Nanobody design against a DUF5050 domain-containing protein

The binder covers a largely hydrophobic patch of strands and loops on its target, a DUF5050 domain-containing protein from Lachnospiraceae. Every structure and binding outcome here is computed rather than measured.

Target sequence: MDALILTSKISFDGENIFYKNRQSVLTRYNVSRGETTLYENIIARDFCMDEQSIYYVSRTDGGGVYSCDKDGNNKKLIGNVPAMSVTCDADNIYVLAGESGKEIVFSKSGW

Starting nanobody: QVQLQESGGGLVQAGGSLRLSCAASGTTYSFILAGWYRQAPGKEREFVAAITSSGSTYYADSVKGRFTISRDNAKNTVYLQMNSLKPEDTAVYYCAVLMWIDSDDDLKSYWGQGTQVTVSS

Numbering is sequential along each chain, not by an antibody scheme, and residues are the binder's unless marked as the target's. At the start, CDR3 lies across target strand residues I17, Y19, N21 and Y29, while CDR1, CDR2 and the framework meet target loop residues I10, F12, G14 and V31. Each variant is made from the incumbent, the best design so far, and compared with it. Swaps carry forward only when a variant becomes the incumbent.

1. I32 rests on target I10, and A50 and Y58 on target F12. Statement: I32->W, A50->R and Y58->A together would impair predicted recognition. True? Result: True, and severely. No reliable pose emerges. Crowding from the larger side chains and loss of the tyrosine ring are both possible causes.

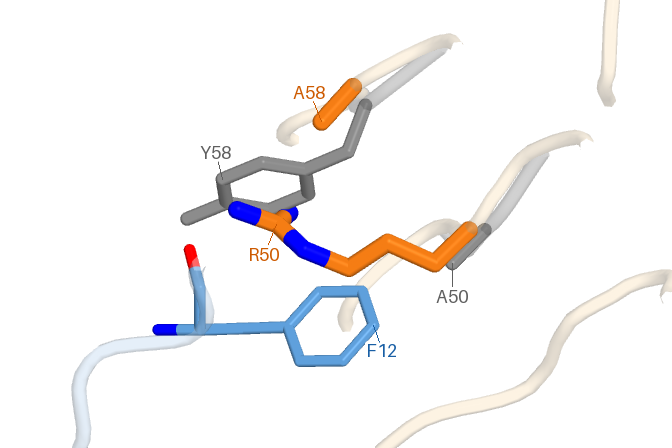
A50->R and Y58->A near target F12, with the variant laid onto the earlier pose; old side chains are gray, new ones orange and target residues blue. Throughout, dashed lines are the polar contacts of just the one model drawn; the text follows the consensus of the predictions, so the two can differ.

2. L33 touches target F12, L98 target I17 and Y29, W100 target Y19, and D105 target Y19, N21 and R22. Consider L33->Y, L98->Y, W100->L and D105->I. Do they raise, lower or preserve predicted binding? Result: They lower it greatly. The binder cannot be placed with confidence, and no single swap can be blamed.

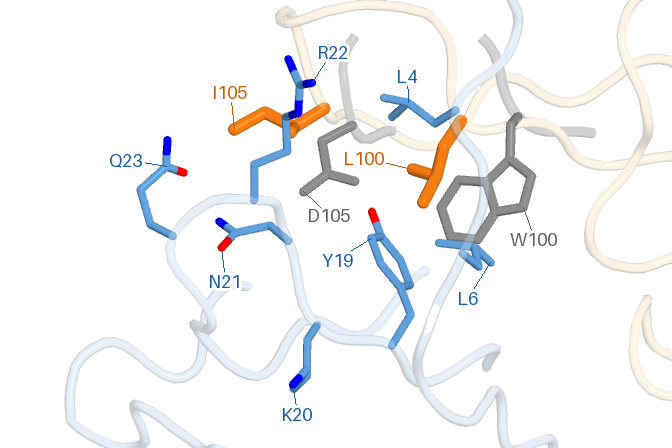
D105->I and W100->L with target Y19, N21 and R22.

3. D105 hydrogen-bonds to target Y19 and R22, L107 lies against target I17, Y19 and Y29, and K108 grazes target Y29. What would you expect D105->S, L107->Y and K108->S to do to binding? Result: They are predicted to weaken it. The pose shifts, S105 has no lasting contact, Y107 misses target I17, and S108 still grazes target Y29. Tyrosine may fit poorly in leucine's place, though that swap is not isolated.

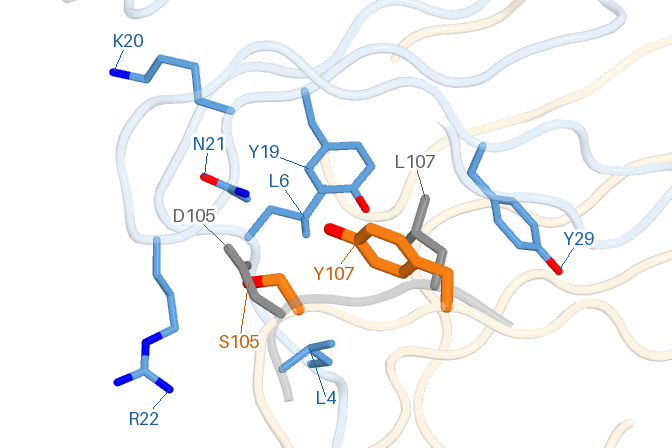
L107->Y and D105->S with target Y19, N21, R22 and Y29.

4. Besides its hydrogen bonds, D105 leans on target N21 and R22. Statement: D105->G would impair predicted recognition. True? Result: Not true; recognition stays about steady, and the incumbent remains. Glycine only brushes target Y19 and R22, so the aspartate's contacts seem to bring little net benefit.

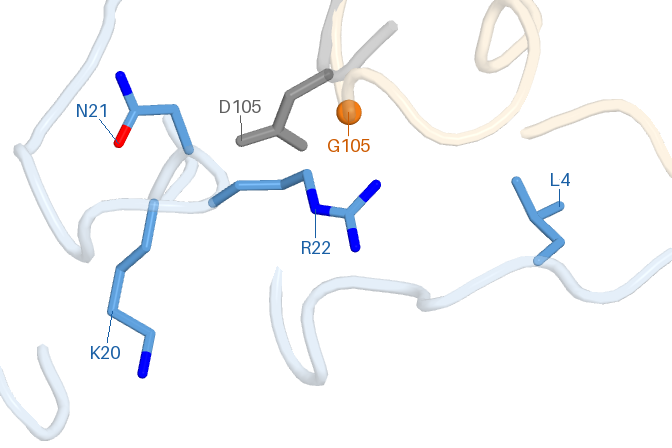
D105->G with target L4, K20, N21 and R22.

5. A50 touches target F12, D104 has no steady partner, and S109 hydrogen-bonds to target Y29 and V31. Consider A50->Y, D104->Y and S109->Y. Do they raise, lower or preserve modelled binding? Result: They lower it sharply. No dependable pose is found. Perhaps the small residues at 50 and 109 sit where a ring has no room.

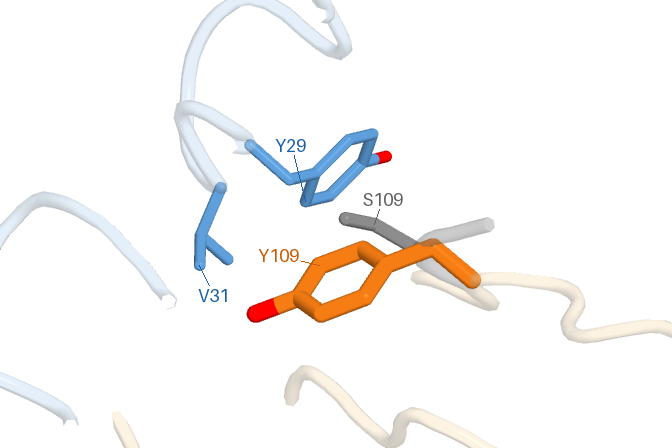
S109->Y near target Y29 and V31, with the variant laid onto the earlier pose.

6. S103 makes no lasting contact. What would you expect S103->R to do to binding, if anything? Result: Next to nothing, by prediction, and the swap is not kept. R103 hydrogen-bonds to target R22 through its own backbone, so the added charged side chain appears to contribute little.

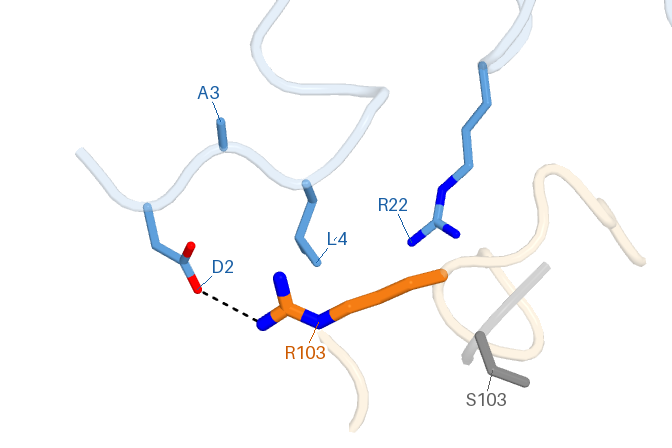
S103->R with target D2, A3, L4 and R22.

7. D104 has no regular partner on the target. Statement: D104->E would impair predicted recognition. True? Result: Not true; it stays much the same, and the incumbent stands. In a shifted pose, the longer acid skims target Y19 and R22, while D105 leaves target N21. The extra reach apparently finds nothing useful.

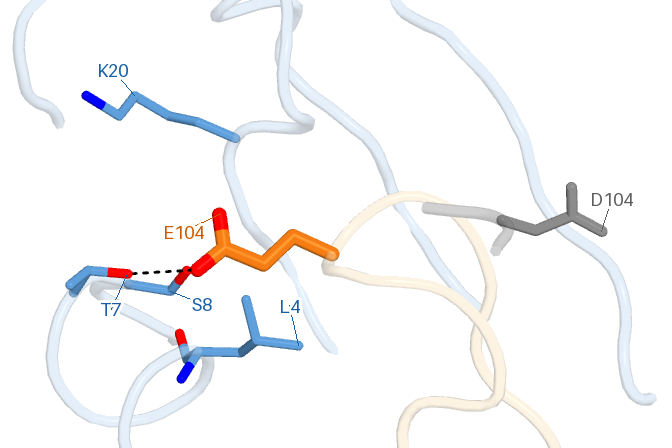
D104->E near target L4, T7, S8 and K20, with the old binder laid onto the new pose.

8. L33 meets target F12, L98 target I17 and Y29, and L107 target I17, Y19 and Y29. Consider L33->I, L98->H and L107->G. Do they raise, lower or preserve computed binding? Result: They lower it. The binder shifts, I33 moves to target I17, and H98 sits against target Y19 and Y29, hydrogen-bonding to the former. G107 holds nothing steadily, and the new contacts may not repay the lost leucine packing.

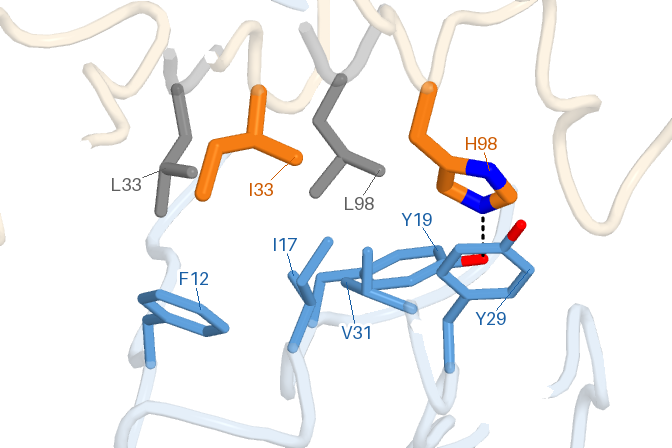
L98->H and L33->I with target F12, I17, Y19 and Y29.

9. The binder's Y29, S30 and T52 lack steady contacts, while W100 rests on target Y19. What would you expect Y29->G, S30->E, T52->D and W100->V to do to binding? Result: They are predicted to strengthen it, and this variant becomes the incumbent. V100 nestles against target A3, I5 and L6, E30 grazes target L6, and G29 and D52 have no regular partners. I32 gains target I5, Y37 bonds to the backbone of target G14, and D105 trades a bond to the backbone of target R22 for one to target L4. The smaller valine may let the target's hydrophobic N-terminal stretch settle against the binder, but the credit belongs to the group.

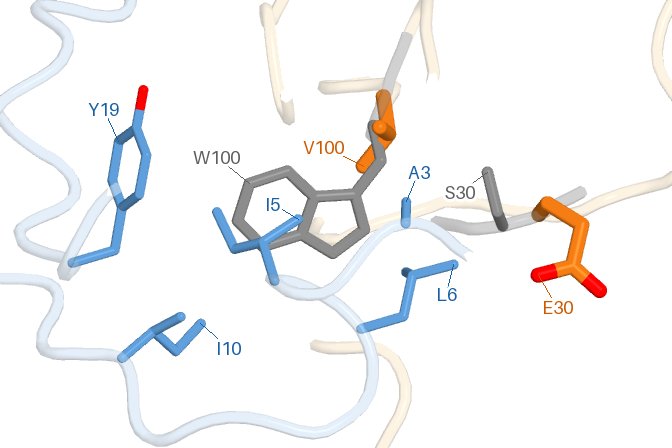
W100->V and S30->E with target A3, I5, L6 and Y19.

10. Y58 contacts target F12, D104 brushes target R22, and L107 now meets target I5, Y19 and Y29. Statement: Y58->K, D104->F and L107->I would impair predicted recognition. True? Result: True. K58 lies along target F12 and D13, and F104 reaches target S8, I10 and Y19, but I107 and I32 both lose target I5. A looser hold on the N-terminal stretch may outweigh the gains.

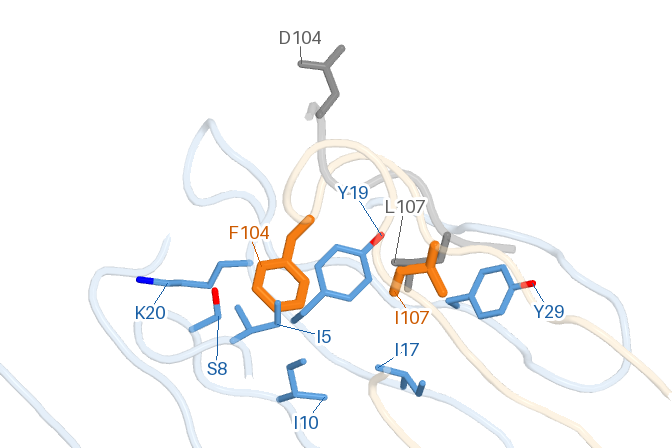
L107->I and D104->F with target I5, S8, I10, Y19 and Y29.

11. L107 touches target I5, Y19 and Y29. Consider L107->I alone. Does it raise, lower or preserve predicted binding? Result: It lowers it. I107 keeps both target tyrosines but loses target I5, as do I32 and V100. Isoleucine matches leucine in size but branches nearer the backbone, which suggests that shape matters here.

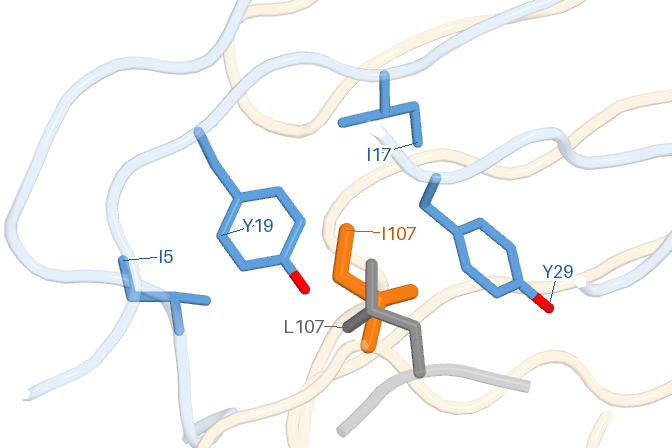
L107->I with target I5, I17, Y19 and Y29.

12. S109 touches target V31, its hydroxyl bonds to that residue's backbone and to target Y29, and its own backbone also bonds to target Y29. What would you expect S109->A to do to binding? Result: The prediction is stronger binding, making this the incumbent. A109 keeps the backbone bond and presses against target Y29. Burying a hydroxyl means stripping away water, a cost that the serine's bonds may not have covered.

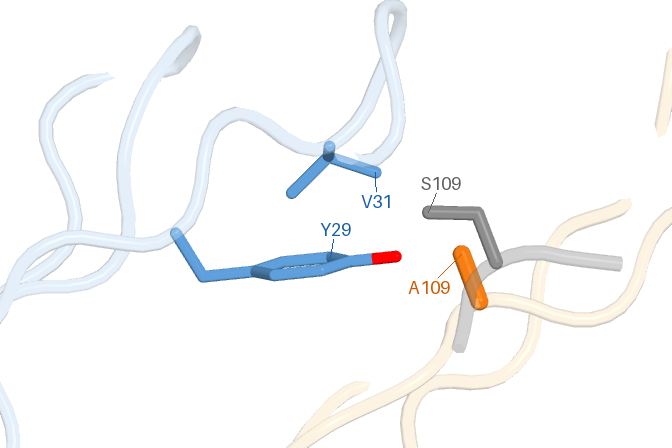
S109->A with target Y29 and V31.

13. L98 sits against target I17 and Y29. Statement: L98->Y would impair predicted recognition. True? Result: True, by a wide margin. Y98 keeps both partners and adds target V31, but A109 loses its backbone bond and packing with target Y29. The ring probably pries that neighboring contact apart.

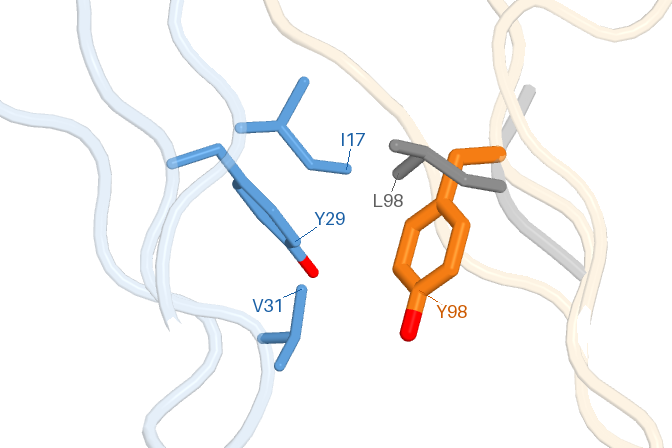
L98->Y with target I17, Y29 and V31.

14. L33 touches target F12, D52 skims target I10, and L107 lies on target Y19 and Y29. Consider L33->V, D52->F and L107->F. Do they raise, lower or preserve modelled binding? Result: They lower it greatly. The pose moves, and although F52 covers target I10 and F12, V33 only grazes target I17 and F107 target Y19. Losing the packing of both leucines is a plausible cause.

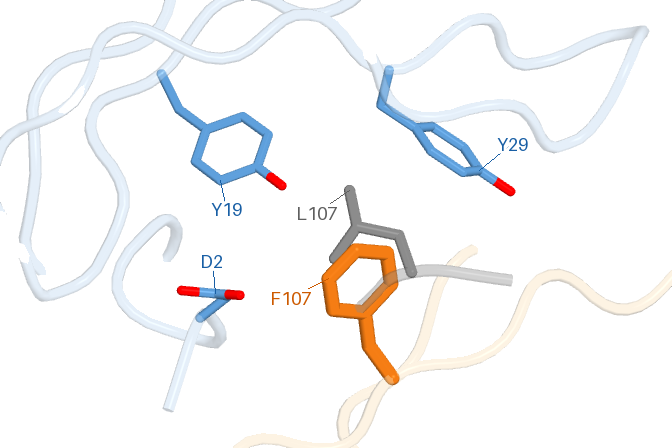
L107->F near target D2, Y19 and Y29, with the old binder laid onto the new pose.

15. L33 meets target F12, L98 target I17 and Y29, and V100 target L4 and L6, while K108 brushes target Y29. What would you expect L33->I, L98->Y, V100->I and K108->Y to do to binding? Result: They are predicted to weaken it greatly. I33 spreads over target I10, F12 and I17, Y98 adds target V31, I100 meets target L6 and Y19, and Y108 has no steady partner. A109 again loses its backbone bond, so Y98 may explain much of the decline, as in variant 13.

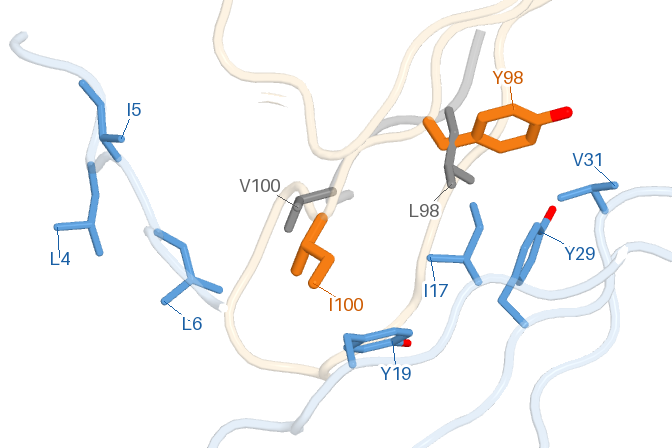
V100->I and L98->Y with target L6, I17, Y19, Y29 and V31.

16. F31 has no lasting contact, and L98 touches target I17 and Y29. D105 touches target L6, bonds to target Y19 and forms a salt bridge with target R22. Statement: F31->I, L98->T and D105->G would impair predicted recognition. True? Result: Not true; recognition improves, and this variant becomes the incumbent. I31 stays unengaged, T98 keeps leucine's partners, and G105 only skims target L6 and Y19. E30 now bonds to the backbones of target L4 and L6 and rests on target I5. The smaller residues may together let CDR1 approach that stretch, though D105->G alone makes little difference in variant 4.

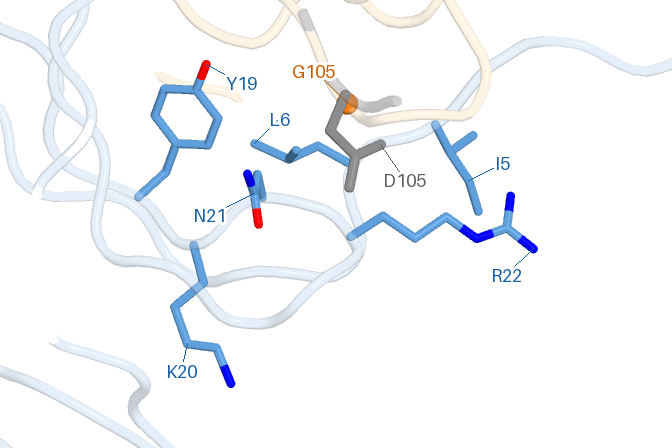
D105->G with target I5, L6, Y19 and R22.

17. L107 contacts target I17, Y19 and Y29. Consider L107->W. Does it raise, lower or preserve computed binding? Result: It lowers it steeply. W107 keeps those partners, but E30 loses its backbone bond to target L4, I32 leaves target I17, and V100 leaves target I5. The bulky indole likely acts as a wedge.

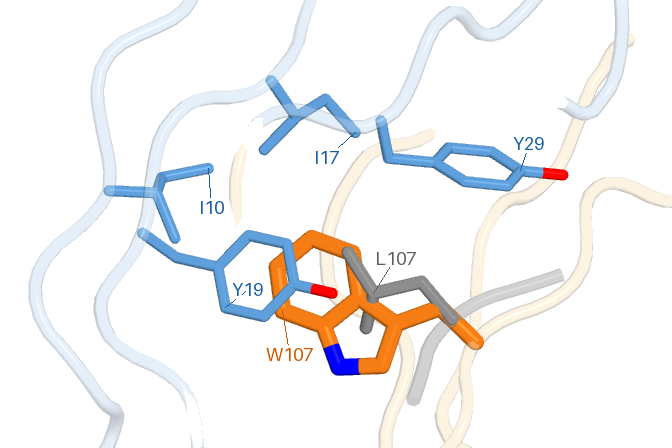
L107->W with target I10, I17, Y19 and Y29.

18. L33 rests on target F12 and I17. What would you expect L33->F to do to binding, if anything? Result: Little change is predicted, and the incumbent stays. F33 keeps both partners, while F47 loses target G14 and L107 loses target I17. This hydrophobic spot seems to accept a ring without rewarding it.

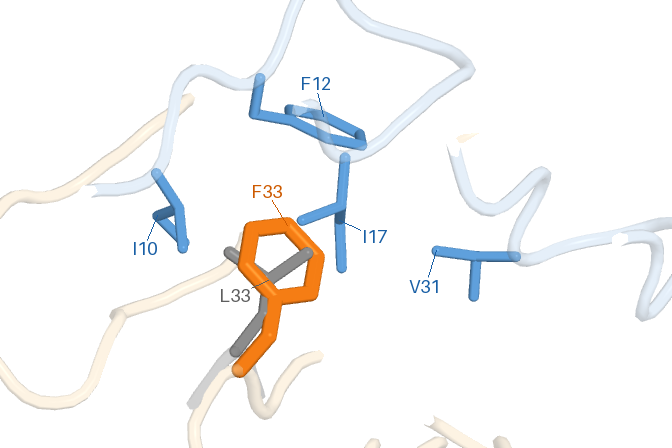
L33->F with target I10, F12, I17 and V31.

The best design is variant 16, predicted to bind far better than the start. It carries Y29->G, S30->E, F31->I, T52->D, L98->T, W100->V, D105->G and S109->A.

Final sequence: QVQLQESGGGLVQAGGSLRLSCAASGTTGEIILAGWYRQAPGKEREFVAAIDSSGSTYYADSVKGRFTISRDNAKNTVYLQMNSLKPEDTAVYYCAVTMVIDSDGDLKAYWGQGTQVTVSS

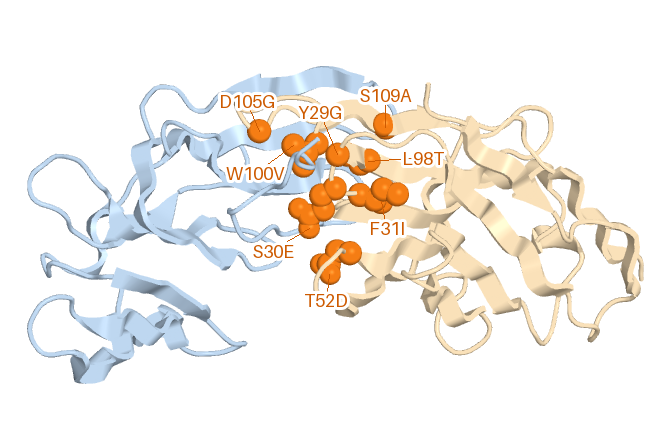
The whole final complex, with the target pale blue, the binder pale orange and side chains that differ from the start as orange spheres.

Over the target's strands, the predictions favor a close fit without added bulk. Leucine suits position 107, against target I17, Y19 and Y29, where even isoleucine does worse. Position 98 takes threonine or leucine, and position 109 favors alanine, with its backbone bonded to target Y29.

Along target L4 to L6, the favored design packs a small hydrophobic valine at 100 and hydrogen-bonds to the target backbone through E30, though both swaps arrive with others. Around target F12 and I17 it keeps hydrophobic side chains: I32, leucine or phenylalanine at 33, and the aromatic F47 and Y58. Framework Y37 and W111 cover target V31. Of these retained positions, only 33 is tested alone.

Positions 103 to 105 each tolerate a swap, and the final bonds from 103 and 104 to target R22 use the binder's backbone. The predictions argue against large rings at 98 and 107, and against any extra local contact that costs the backbone bond at 109 or the hold on the target's N-terminal stretch.